User: What surface does this antibody Fv cover on its target, an ACB domain-containing protein from Pleosporales?

Target sequence: MPSAKFEEVYKKTREIKTGPSNDDLLNLYAYAKVAQGEDIEKAPKPGMMDFTGKAKRKRWQEVVDANTSQADAEKKYIELGESLIKTHLK

Starting antibody: VH: EVQLVQSGAEVKKPGSSVKVSCKASGGSFSKYLTSWVRQAPGQGLEWMGGIVAGYNVENYAQKFQGRVTITADESTSTAYMELSSLRSEDTAVYYCARSNVKLGFRFDSWGQGTLVTVSS VL: NFMLTQPHSVSESPGKTVTISCTRSSGSIGKGSVYWYQQRPGSAPTTVIYRNNKRPSGVPDRFSGSIDSSSNSASLTISGLKTEDEADYYCQSYDDSLDSLVFGGGTKLTVL

The predicted pose of the binder on its target:
């Protein structure tokens, strides 16, 4: 169950239009999925042409495989998200 | 125009592995799908798999799952295909081919092909 | 998985028109776009049709592609045949739900 701080940062990171690297965007996605308690085994698999979706799922699986807790994923999301907001959002 | 240049022909024994390289020049590498397609002597084209280097995401044809490994190195704009547990039936010309993922699976450019001969 | 079936060979005289079929074995031909490749002996394939009916730059307009949902097939039509058109022709398609990319068996075109 994500904190108010997570929800605030999550909302603001979605306002960033350009700037973050692909790696940062994948990490934000994966940390959010774990922080929100989403079950990767229940997520639909991306199609053959959906390379972005495949990359997202791969990073999500890596965060799950590292045994990242919801609390730790939330903390990592907030830390990365606040950094990206400071750098890329005016 | 991109050019795809592959490593040279190889002669291998059954049970061994082969690793073929495909270097791209003259364009972006990261966002393109690099596929491997083989053609046995007198036979048709067979897709083996591919990789999008910028996402580090690969797909494999079911027939080759477990025997093929496809990798990419963005710093050298090179894709690799390694096929293990070689058999005589794996004797073929191996092509790399590139497509812009926005245009679907149109293979815009093909490498020159690499002949791999598997014989005892 | 699915298969794409092509006639093994076709032949026709210069100046005439030939149609090469590509029939999908299961599921709809419309599930993925169809691509056509020309391969001359000793050379890598080249694209002559993409996304069912579009031509890359440099491919003559006498090459055309079409889809027929009722026969579950795609077709490559070459009009005004020239001897330089003598080659092997492959259709190719994919199906996202099957995570599958398939080439047809190939058609040898002879121009007599």
């Amino acid at each position: 169950m994500p904190s108010a701080k997570f929800e605030e940062v999550y909302k603001k990171t979605r306002e960033i239009k350009t700037g973050p690297s692909n790696d940062d965007l994948l990490n934000l996605y994966a940390y959010a999925k774990v922080a929100q308690g989403e079950d990767i085994e229940k997520a639909p698999k991306p199609g053959m042409m959906d390379f972005t979706g495949k990359a997202k799922r791969k990073r999500w699986q890596e965060v799950v495989d590292a045994n990242t807790s919801q609390a730790d994923a939330e903390k990592k999301y907030i830390e990365l998200g606040e950094s990206l907001i400071k750098t890329h959002l005016k | 125009e991109v050019q795809l240049v592959q490593s040279g022909a190889e002669v291998k024994k059954p049970g061994s592995s082969v690793k073929v390289s495909c270097k791209a020049s003259g364009g972006s590498f990261s966002k393109y799908l690099t596929s491997w397609v083989r053609q046995a002597p007198g036979q048709g084209l067979e897709w083996m798999g591919g990789i999008v280097a910028g996402y580090n995401v690969e797909n494999y044809a079911q027939k080759f799952q477990g025997r093929v490994t496809i990798t990419a190195d963005e710093s050298t704009s090179t894709a690799y295909m390694e096929l293990s547990s070689l058999r005589s039936e794996d004797t073929a010309v191996y092509y790399c081919a590139r497509s812009n993922v926005k245009l679907g699976f149109r293979f815009d450019s093909w490498g020159q092909g690499t002949l791999v001969t598997v014989s005892s | 998985n699915f298969m794409l079936t092509q006639p093994h060979s076709v032949s026709e005289s210069p100046g005439k028109t030939v149609t090469i079929s590509c029939t999908r074995s299961s599921g709809s031909i419309g599930k993925g776009s169809v691509y056509w490749y020309q391969q001359r002996p000793g050379s890598a394939p080249t694209t002559v049709i993409y996304r069912n009916n579009k031509r890359p730059s440099g491919v003559p307009d006498r090459f055309s592609g079409s889809i027929d949902s009722s026969s579950n097939s795609a077709s490559l039509t070459i009009s005004g045949l020239k001897t330089e058109d003598e080659a092997d022709y492959y259709c190719q398609s994919y199906d996202d739900s099957l995570d599958s990319l398939v080439f047809g068996g190939g058609t040898k075109l002879t121009v007599l």

Reply: It covers a loop carrying G47, M48 and M49, and the adjoining helix with F51, T52, K54, A55 and K58: a hydrophobic patch edged by lysines. Target residues have no prefix, while H: and L: mark the antibody's heavy and light chains, each numbered sequentially.

H:L33, H:V52, H:Y55 and H:V101 gather around F51, and H:F105 and CDR-L3 meet the methionines. H:E58 forms a salt bridge with K58, as L:D99 does with K54. All structures and outcomes here are computed from models of the interface, not measured.

User: What does H:N56->V do in CDR-H2?

Reply: It ranks worse than the starting design. The asparagine residue has a backbone hydrogen bond to K58, whereas the valine variant cannot be placed reliably. A beta-branched side chain may suit this loop poorly. The start remains the parent sequence, meaning the best design so far, on which each variant is built.

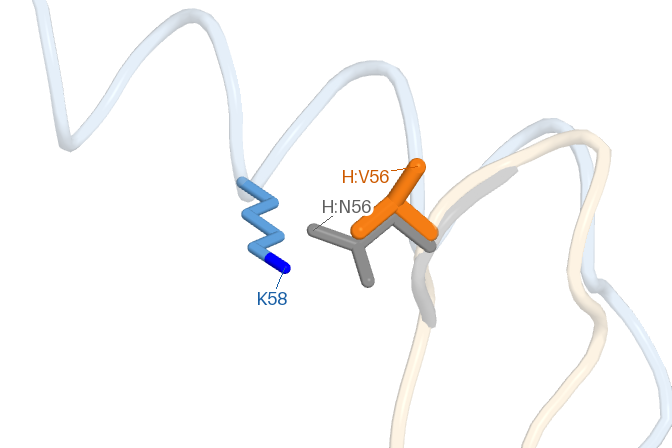
H:N56->V near K58, with the old side chain gray, the new one orange and the target blue. Each close-up shows one of several predicted models, with close polar atoms joined by dashes; only those that persist from model to model count as bonds in the text.

User: How about H:N56->Y with L:D99->G and L:L101->P in CDR-L3?

Reply: That variant also ranks worse, and is dropped. In the parent sequence both light-chain residues touch M48, and L:D99 pairs with K54. Glycine cannot form that salt bridge and proline may distort the loop, but the new pose is uncertain and no single change can be blamed.

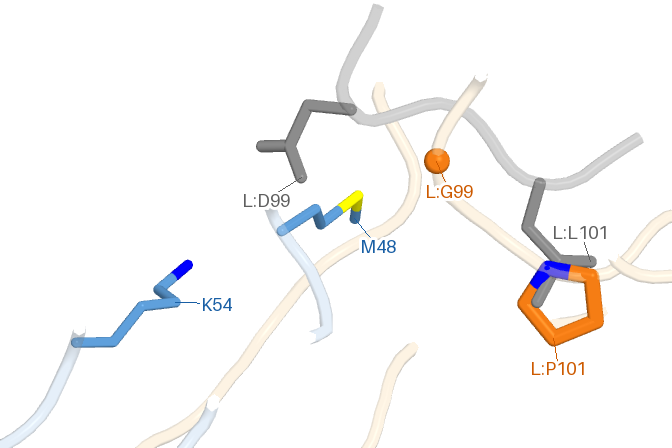
L:D99->G and L:L101->P beside M48 and K54.

User: What about H:G104->D in CDR-H3 together with L:D96->V?

Reply: The pair ranks better, and both changes enter the parent sequence. H:G104 only grazes M49, while L:D96 rests against G47 and M48 and hydrogen bonds to the backbone of both methionines. Neither replacement keeps a consistent contact.

Instead the antibody shifts. Framework residue H:W47 reaches M49, H:Y55 reaches N22, and H:E58 trades its K58 salt bridge for a backbone hydrogen bond to K54. The gain may come from this repositioning, although H:V101 leaves F51 and H:F105 leaves M48.

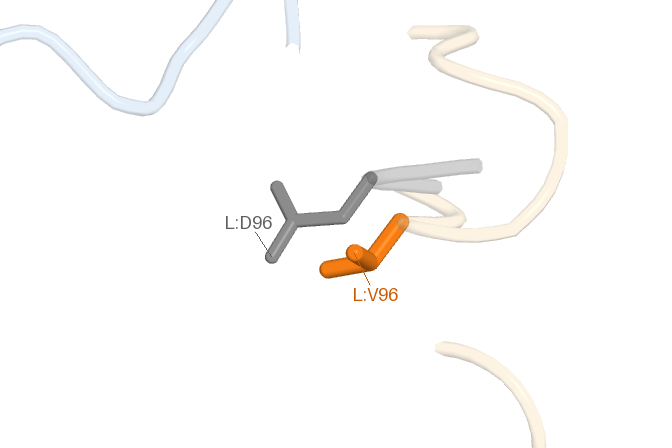
L:D96->V, with the old binder laid onto the new pose and no target residue near enough to draw.

User: And H:V57->R in CDR-H2?

Reply: Arginine ranks far worse, so valine stays. H:V57 nestles against F51, K54 and A55, and the variant has no dependable pose. A long, positive side chain probably fits badly into a compact site beside a lysine.

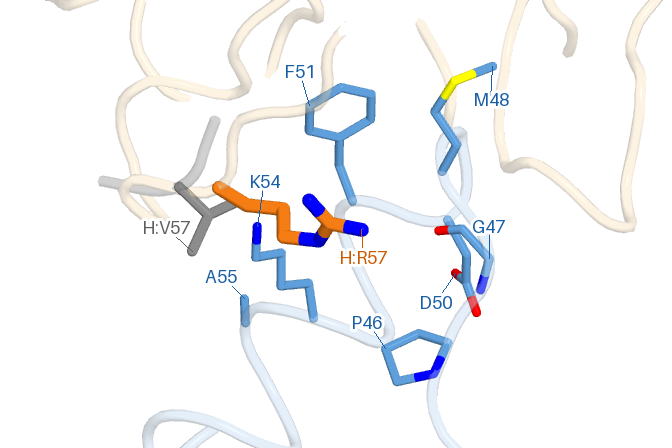
H:V57->R laid onto the earlier pose, among target residues including F51, K54 and A55.

User: What happens with H:V52->T, H:Y55->K and H:N59->H, all in CDR-H2?

Reply: Together they rank worse and are not kept. The pose moves, and H:T52 hydrogen bonds to K54 where valine lay against F51. H:K55 lacks the tyrosine's hydrogen bond to T52 and sits by K54 and K58. H:H59 touches G47 and M48 without the asparagine's hydrogen bonds to M48 and K54. Thinner cover on F51, which also loses H:L33, and crowded positive charges are plausible costs.

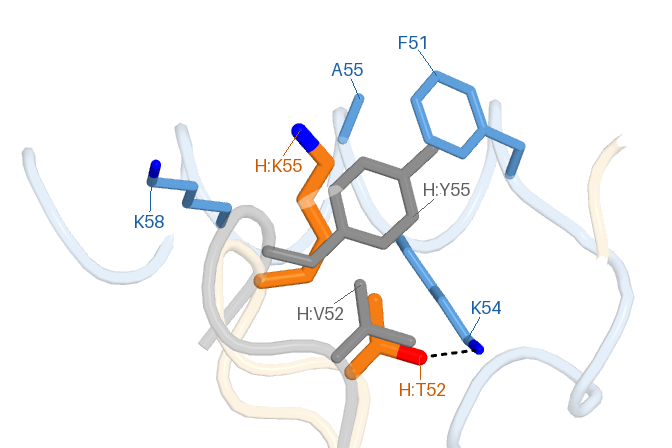
H:Y55->K and H:V52->T near F51, K54, A55 and K58, with the old binder laid onto the new pose.

User: How does H:L103->E in CDR-H3 fare?

Reply: It ranks better and is carried forward. Neither side chain holds a stable contact with the target. Elsewhere H:W47 gains F51 and H:N59 stops packing against K54, but these contacts do not clearly explain the improvement.

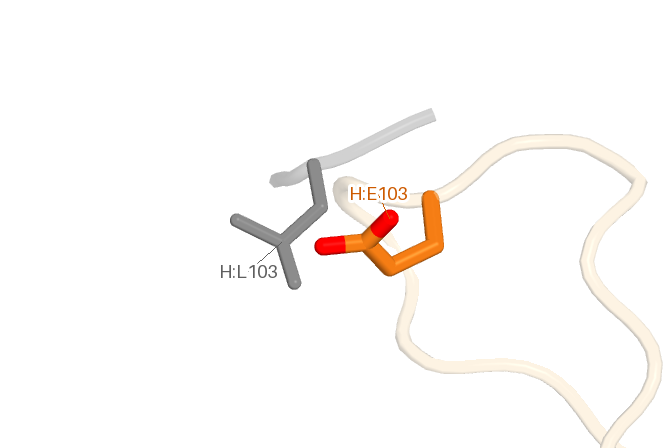
H:L103->E, with no target residue close enough to show.

User: What if H:Y55->L is paired with L:V96->D?

Reply: The ranking is about the same, so the parent sequence stands. Leucine keeps the tyrosine's contacts with N22, F51 and A55 but gives up L26 and T52. L:D96 recovers its hydrogen bonds to the methionine backbone, and the H:E58 salt bridge returns, while H:W47 loses M49 and F51. Gains and losses may cancel.

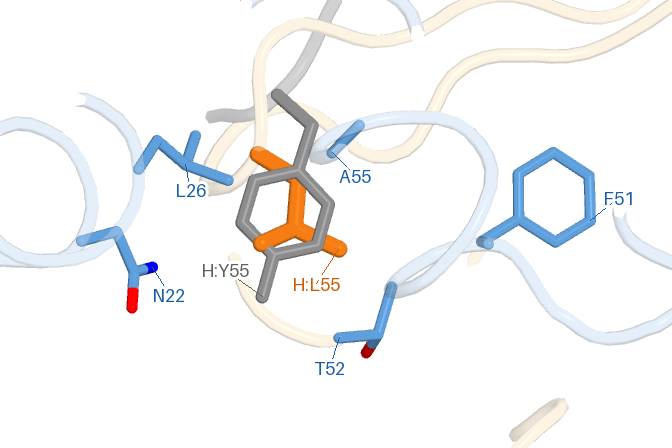
H:Y55->L with N22, L26, F51, T52 and A55.

User: And H:N56->Y with H:N59->F?

Reply: This combination ranks far worse and is set aside. H:Y56 retains the backbone hydrogen bond to K58. H:F59 lies against F51 and K54 but cannot make the asparagine's hydrogen bonds to K54 and the M48 backbone. The pose shifts, H:W47 loses M48, M49 and F51, and H:E103 approaches the like-charged D50. Losing so much hydrophobic contact may be the main cost.

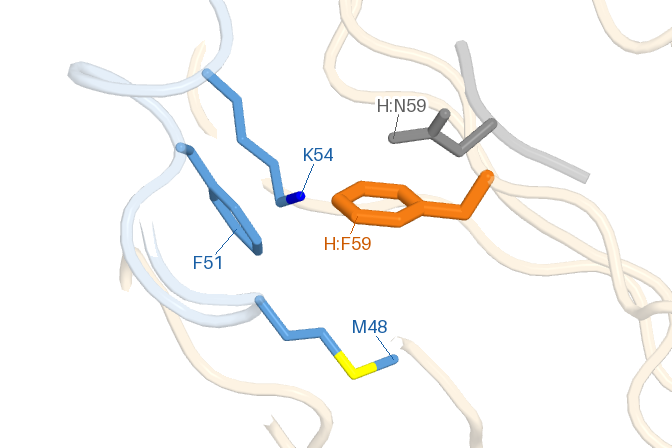
H:N59->F near M48, F51 and K54, with the old binder laid onto the new pose.

User: What comes of H:F105->W in CDR-H3 plus L:V96->D?

Reply: They rank far worse, and neither is adopted. Tryptophan touches both methionines where phenylalanine touches only M49, but L:D96 now just brushes G47, without its hydrogen bonds. H:W47 also loses M49 and F51. The larger ring may keep the target loop from settling against CDR-L3, though its effect is not isolated.

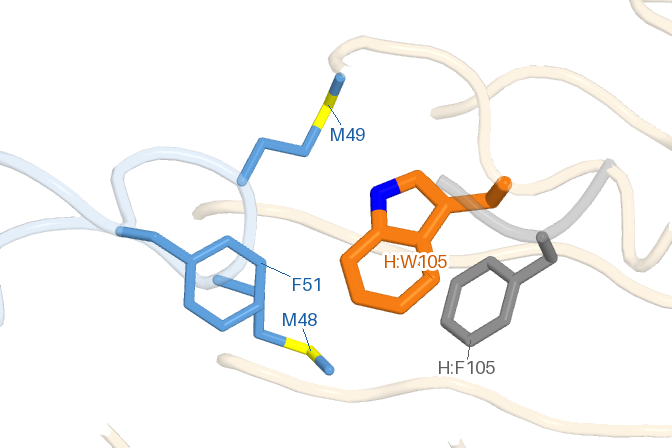
H:F105->W beside M48, M49 and F51, with the old binder laid onto the new pose.

User: What about H:Y55->L, H:N56->Y and L:V96->D together?

Reply: This variant ranks better and becomes the parent sequence. In a shifted pose, H:L55 touches only F51, while H:Y56 adds contacts with N22 and D23 to the backbone bond with K58. L:D96 again hydrogen bonds to the methionine backbone, H:E58 pairs with K58, and H:G54 gains a backbone bond to N22.

The other two changes alone leave the ranking level, so H:Y56 makes the difference in this setting, probably by extending the interface toward D23. Its earlier appearances suggest that it depends on its neighbours.

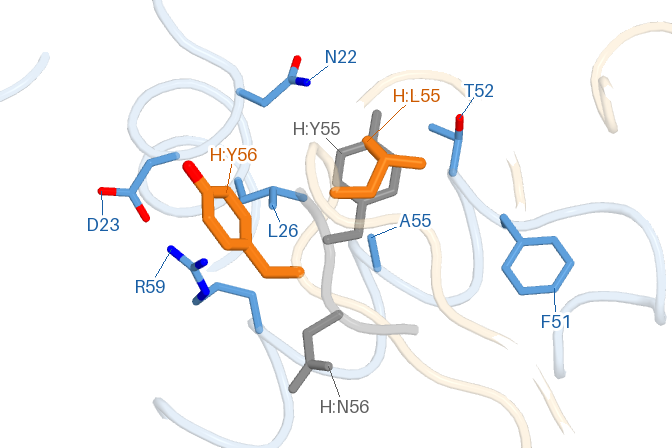
H:Y55->L and H:N56->Y among target residues including N22, D23, L26 and F51.

User: How does H:N59->F do by itself on this parent sequence?

Reply: Here it ranks better, and it is kept. The asparagine now touches only F51, while phenylalanine reaches both F51 and K54. H:E103 also engages, touching F51 as H:V101 leaves it and hydrogen bonding to the T52 backbone, despite nearing D50. Unlike in the earlier pairing with H:N56->Y, the asparagine has no hydrogen bonds to lose, which may explain the opposite outcome.

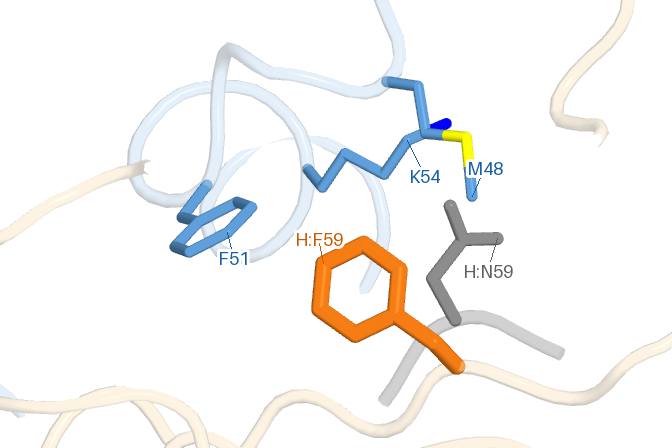
H:N59->F with M48, F51 and K54.

User: What does H:Y56->D do?

Reply: Aspartate ranks far worse, so tyrosine remains. The backbone bond to K58 persists and a salt bridge to K58 appears, but the contact with D23 goes. The ring's packing seems to be worth more than another ion pair, and a negative charge near D23 may add a penalty.

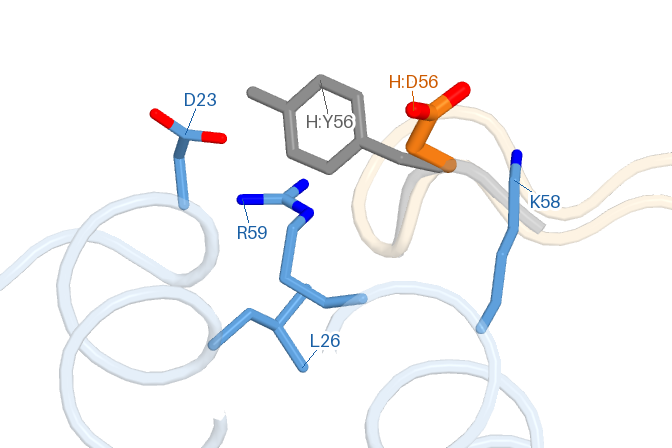
H:Y56->D near D23, L26, K58 and R59.

User: And H:E103->W, H:D104->Y and L:Y94->F?

Reply: The three rank worse, leaving the parent sequence unchanged. H:E103 touches F51 and hydrogen bonds to both the backbone and side chain of T52, whereas tryptophan finds no lasting contact. H:Y104 adds F51 to the aspartate's M49 contact, L:F94 keeps M49, and H:F105 loses it. The added aromatic surface apparently does not repay the lost hydrogen bonds.

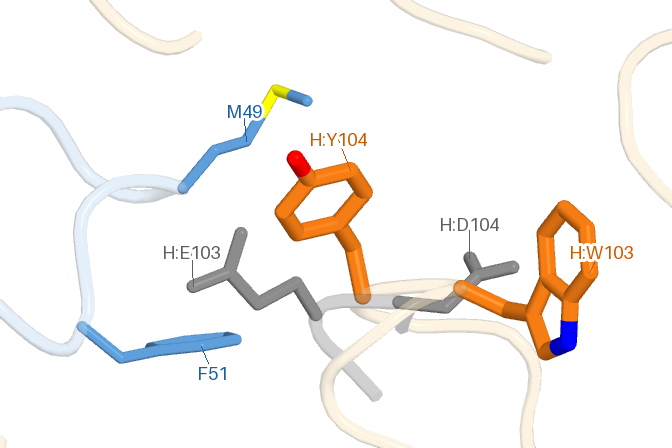
H:E103->W and H:D104->Y near M49 and F51, with the old binder laid onto the new pose.

User: What about H:V57->I with H:F59->N?

Reply: That ranks far worse and is discarded. Isoleucine adds K58 to the valine's contacts with K54 and A55. Asparagine merely skims M48 and K54, where phenylalanine presses on F51 and K54, and L:D96 loses its backbone-to-backbone bond with M48. Removing the ring likely hurts, given its earlier gain, but isoleucine may contribute.

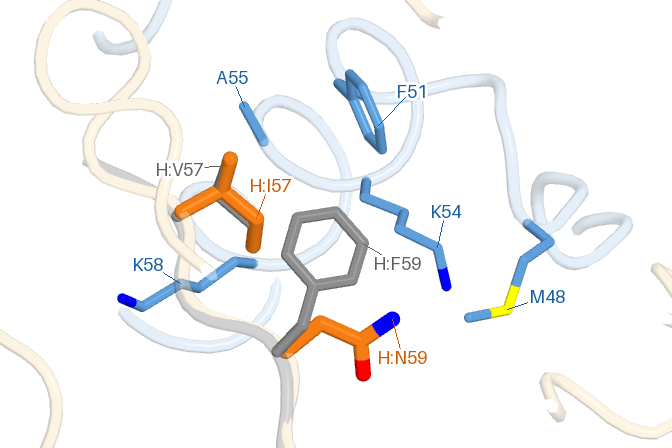
H:V57->I and H:F59->N with M48, F51, K54, A55 and K58.

User: How does H:D104->W fare?

Reply: It ranks far worse, and aspartate is retained. Tryptophan keeps M49 and adds F51, but H:L33 comes off F51 and H:F59 off K54. Its bulk seems to disturb the surrounding fit, even though H:E103 no longer sits close to D50.

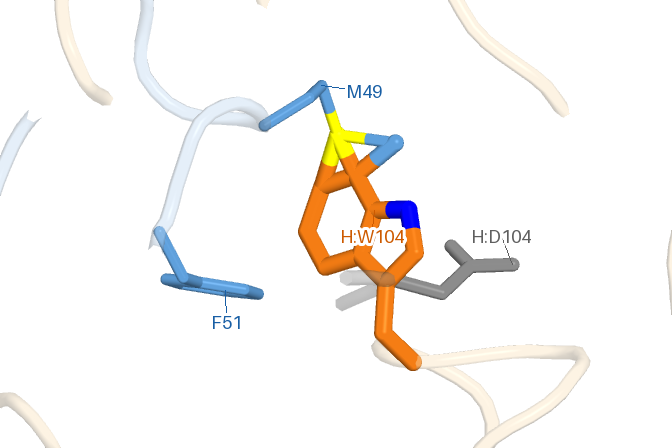
H:D104->W beside M49 and F51.

User: And L:D96->H?

Reply: Histidine ranks worse and is not kept. It touches M49 but loses the aspartate's contacts with G47 and M48 and all its hydrogen bonds to that loop. A small carboxylate is well suited to accepting bonds from backbone NH groups, which probably matters in this pose. The earlier valine is tolerated in a different one.

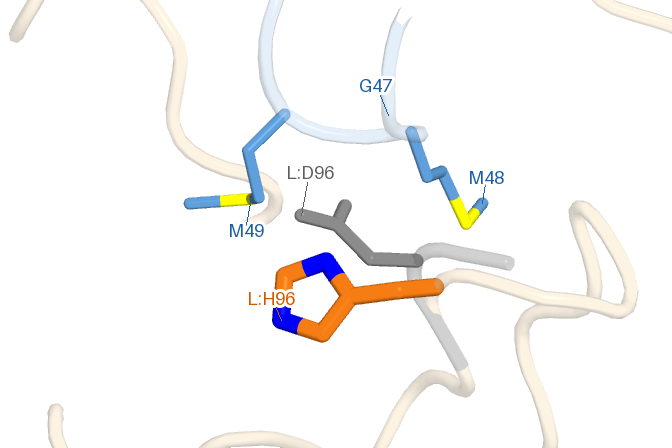
L:D96->H next to G47, M48 and M49.

User: What happens with H:Y56->N and H:E103->L?

Reply: Restoring these two starting residues ranks far worse, so the parent sequence holds. Asparagine keeps the backbone bond to K58 but loses D23. Leucine still touches F51 but cannot hydrogen bond to T52 through its side chain. Both losses plausibly matter, in unknown proportions.

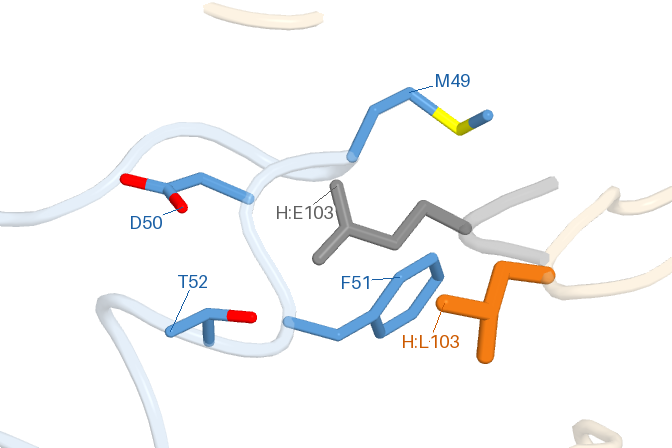
H:E103->L with M49, D50, F51 and T52.

User: What about H:V52->F, H:L55->F and H:E103->D?

Reply: The variant ranks far worse and is dropped. H:F52 still meets F51, but H:F55 leaves it for N22, L26, T52 and A55. The shorter H:D103 hardly reaches M49 and F51 and makes no bonds to T52. H:Y56 also loses D23, and the H:E58 salt bridge breaks. Crowding in CDR-H2 and lost reach in CDR-H3 could both be responsible.

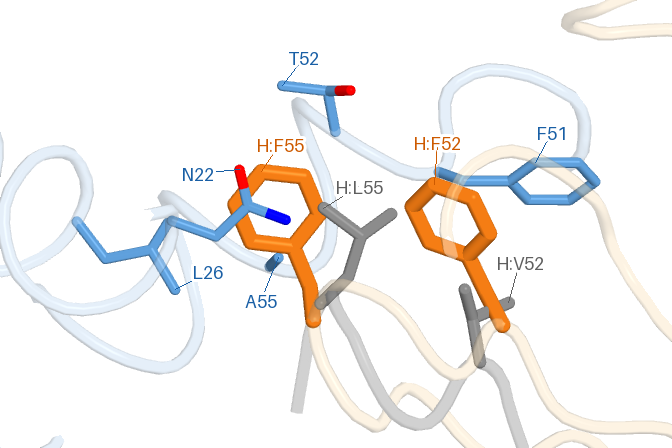
H:L55->F and H:V52->F near N22, L26, F51, T52 and A55.

User: Which design comes out best overall?

Reply: The one carrying H:Y55->L, H:N56->Y, H:N59->F, H:L103->E and H:G104->D, with the light chain back at its starting sequence. It ranks far better than the start, and its interface is predicted with confidence.

Its sequence is: VH: EVQLVQSGAEVKKPGSSVKVSCKASGGSFSKYLTSWVRQAPGQGLEWMGGIVAGLYVEFYAQKFQGRVTITADESTSTAYMELSSLRSEDTAVYYCARSNVKEDFRFDSWGQGTLVTVSS VL: NFMLTQPHSVSESPGKTVTISCTRSSGSIGKGSVYWYQQRPGSAPTTVIYRNNKRPSGVPDRFSGSIDSSSNSASLTISGLKTEDEADYYCQSYDDSLDSLVFGGGTKLTVL

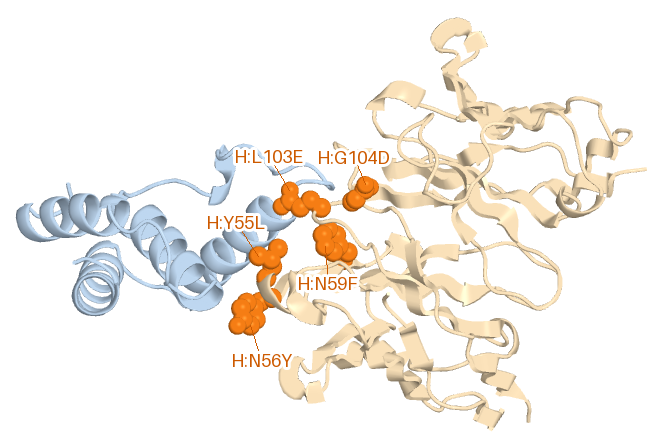
The whole final complex, with the target pale blue, the binder pale orange and side chains that differ from the start as orange spheres.

User: So what does this target want from a binder?

Reply: The predictions favor a hydrophobic cradle for F51, with aliphatic side chains at H:L33, H:V52 and H:L55 and rings at H:F59 and H:F105. H:W47, H:F105 and L:Y94 cover the methionines, compact H:V57 fits against K54 and A55, and H:Y56 reaches D23.

Around that core they favor well-placed acids: L:D96 for the backbone of M48 and M49, H:E103 with the length to reach T52, and H:E58 and L:D99 opposite K58 and K54.

They argue against arginine at H:57, aspartate at H:56, tryptophan at H:104 and histidine at L:96. Variants with larger rings elsewhere in CDR-H3 or lysine at H:55 also rank worse, though those changes come in combinations. An added contact can cost better ones nearby, and context matters: H:Y56 and H:F59 help alongside H:L55 and L:D96, yet rank far worse as a pair without them.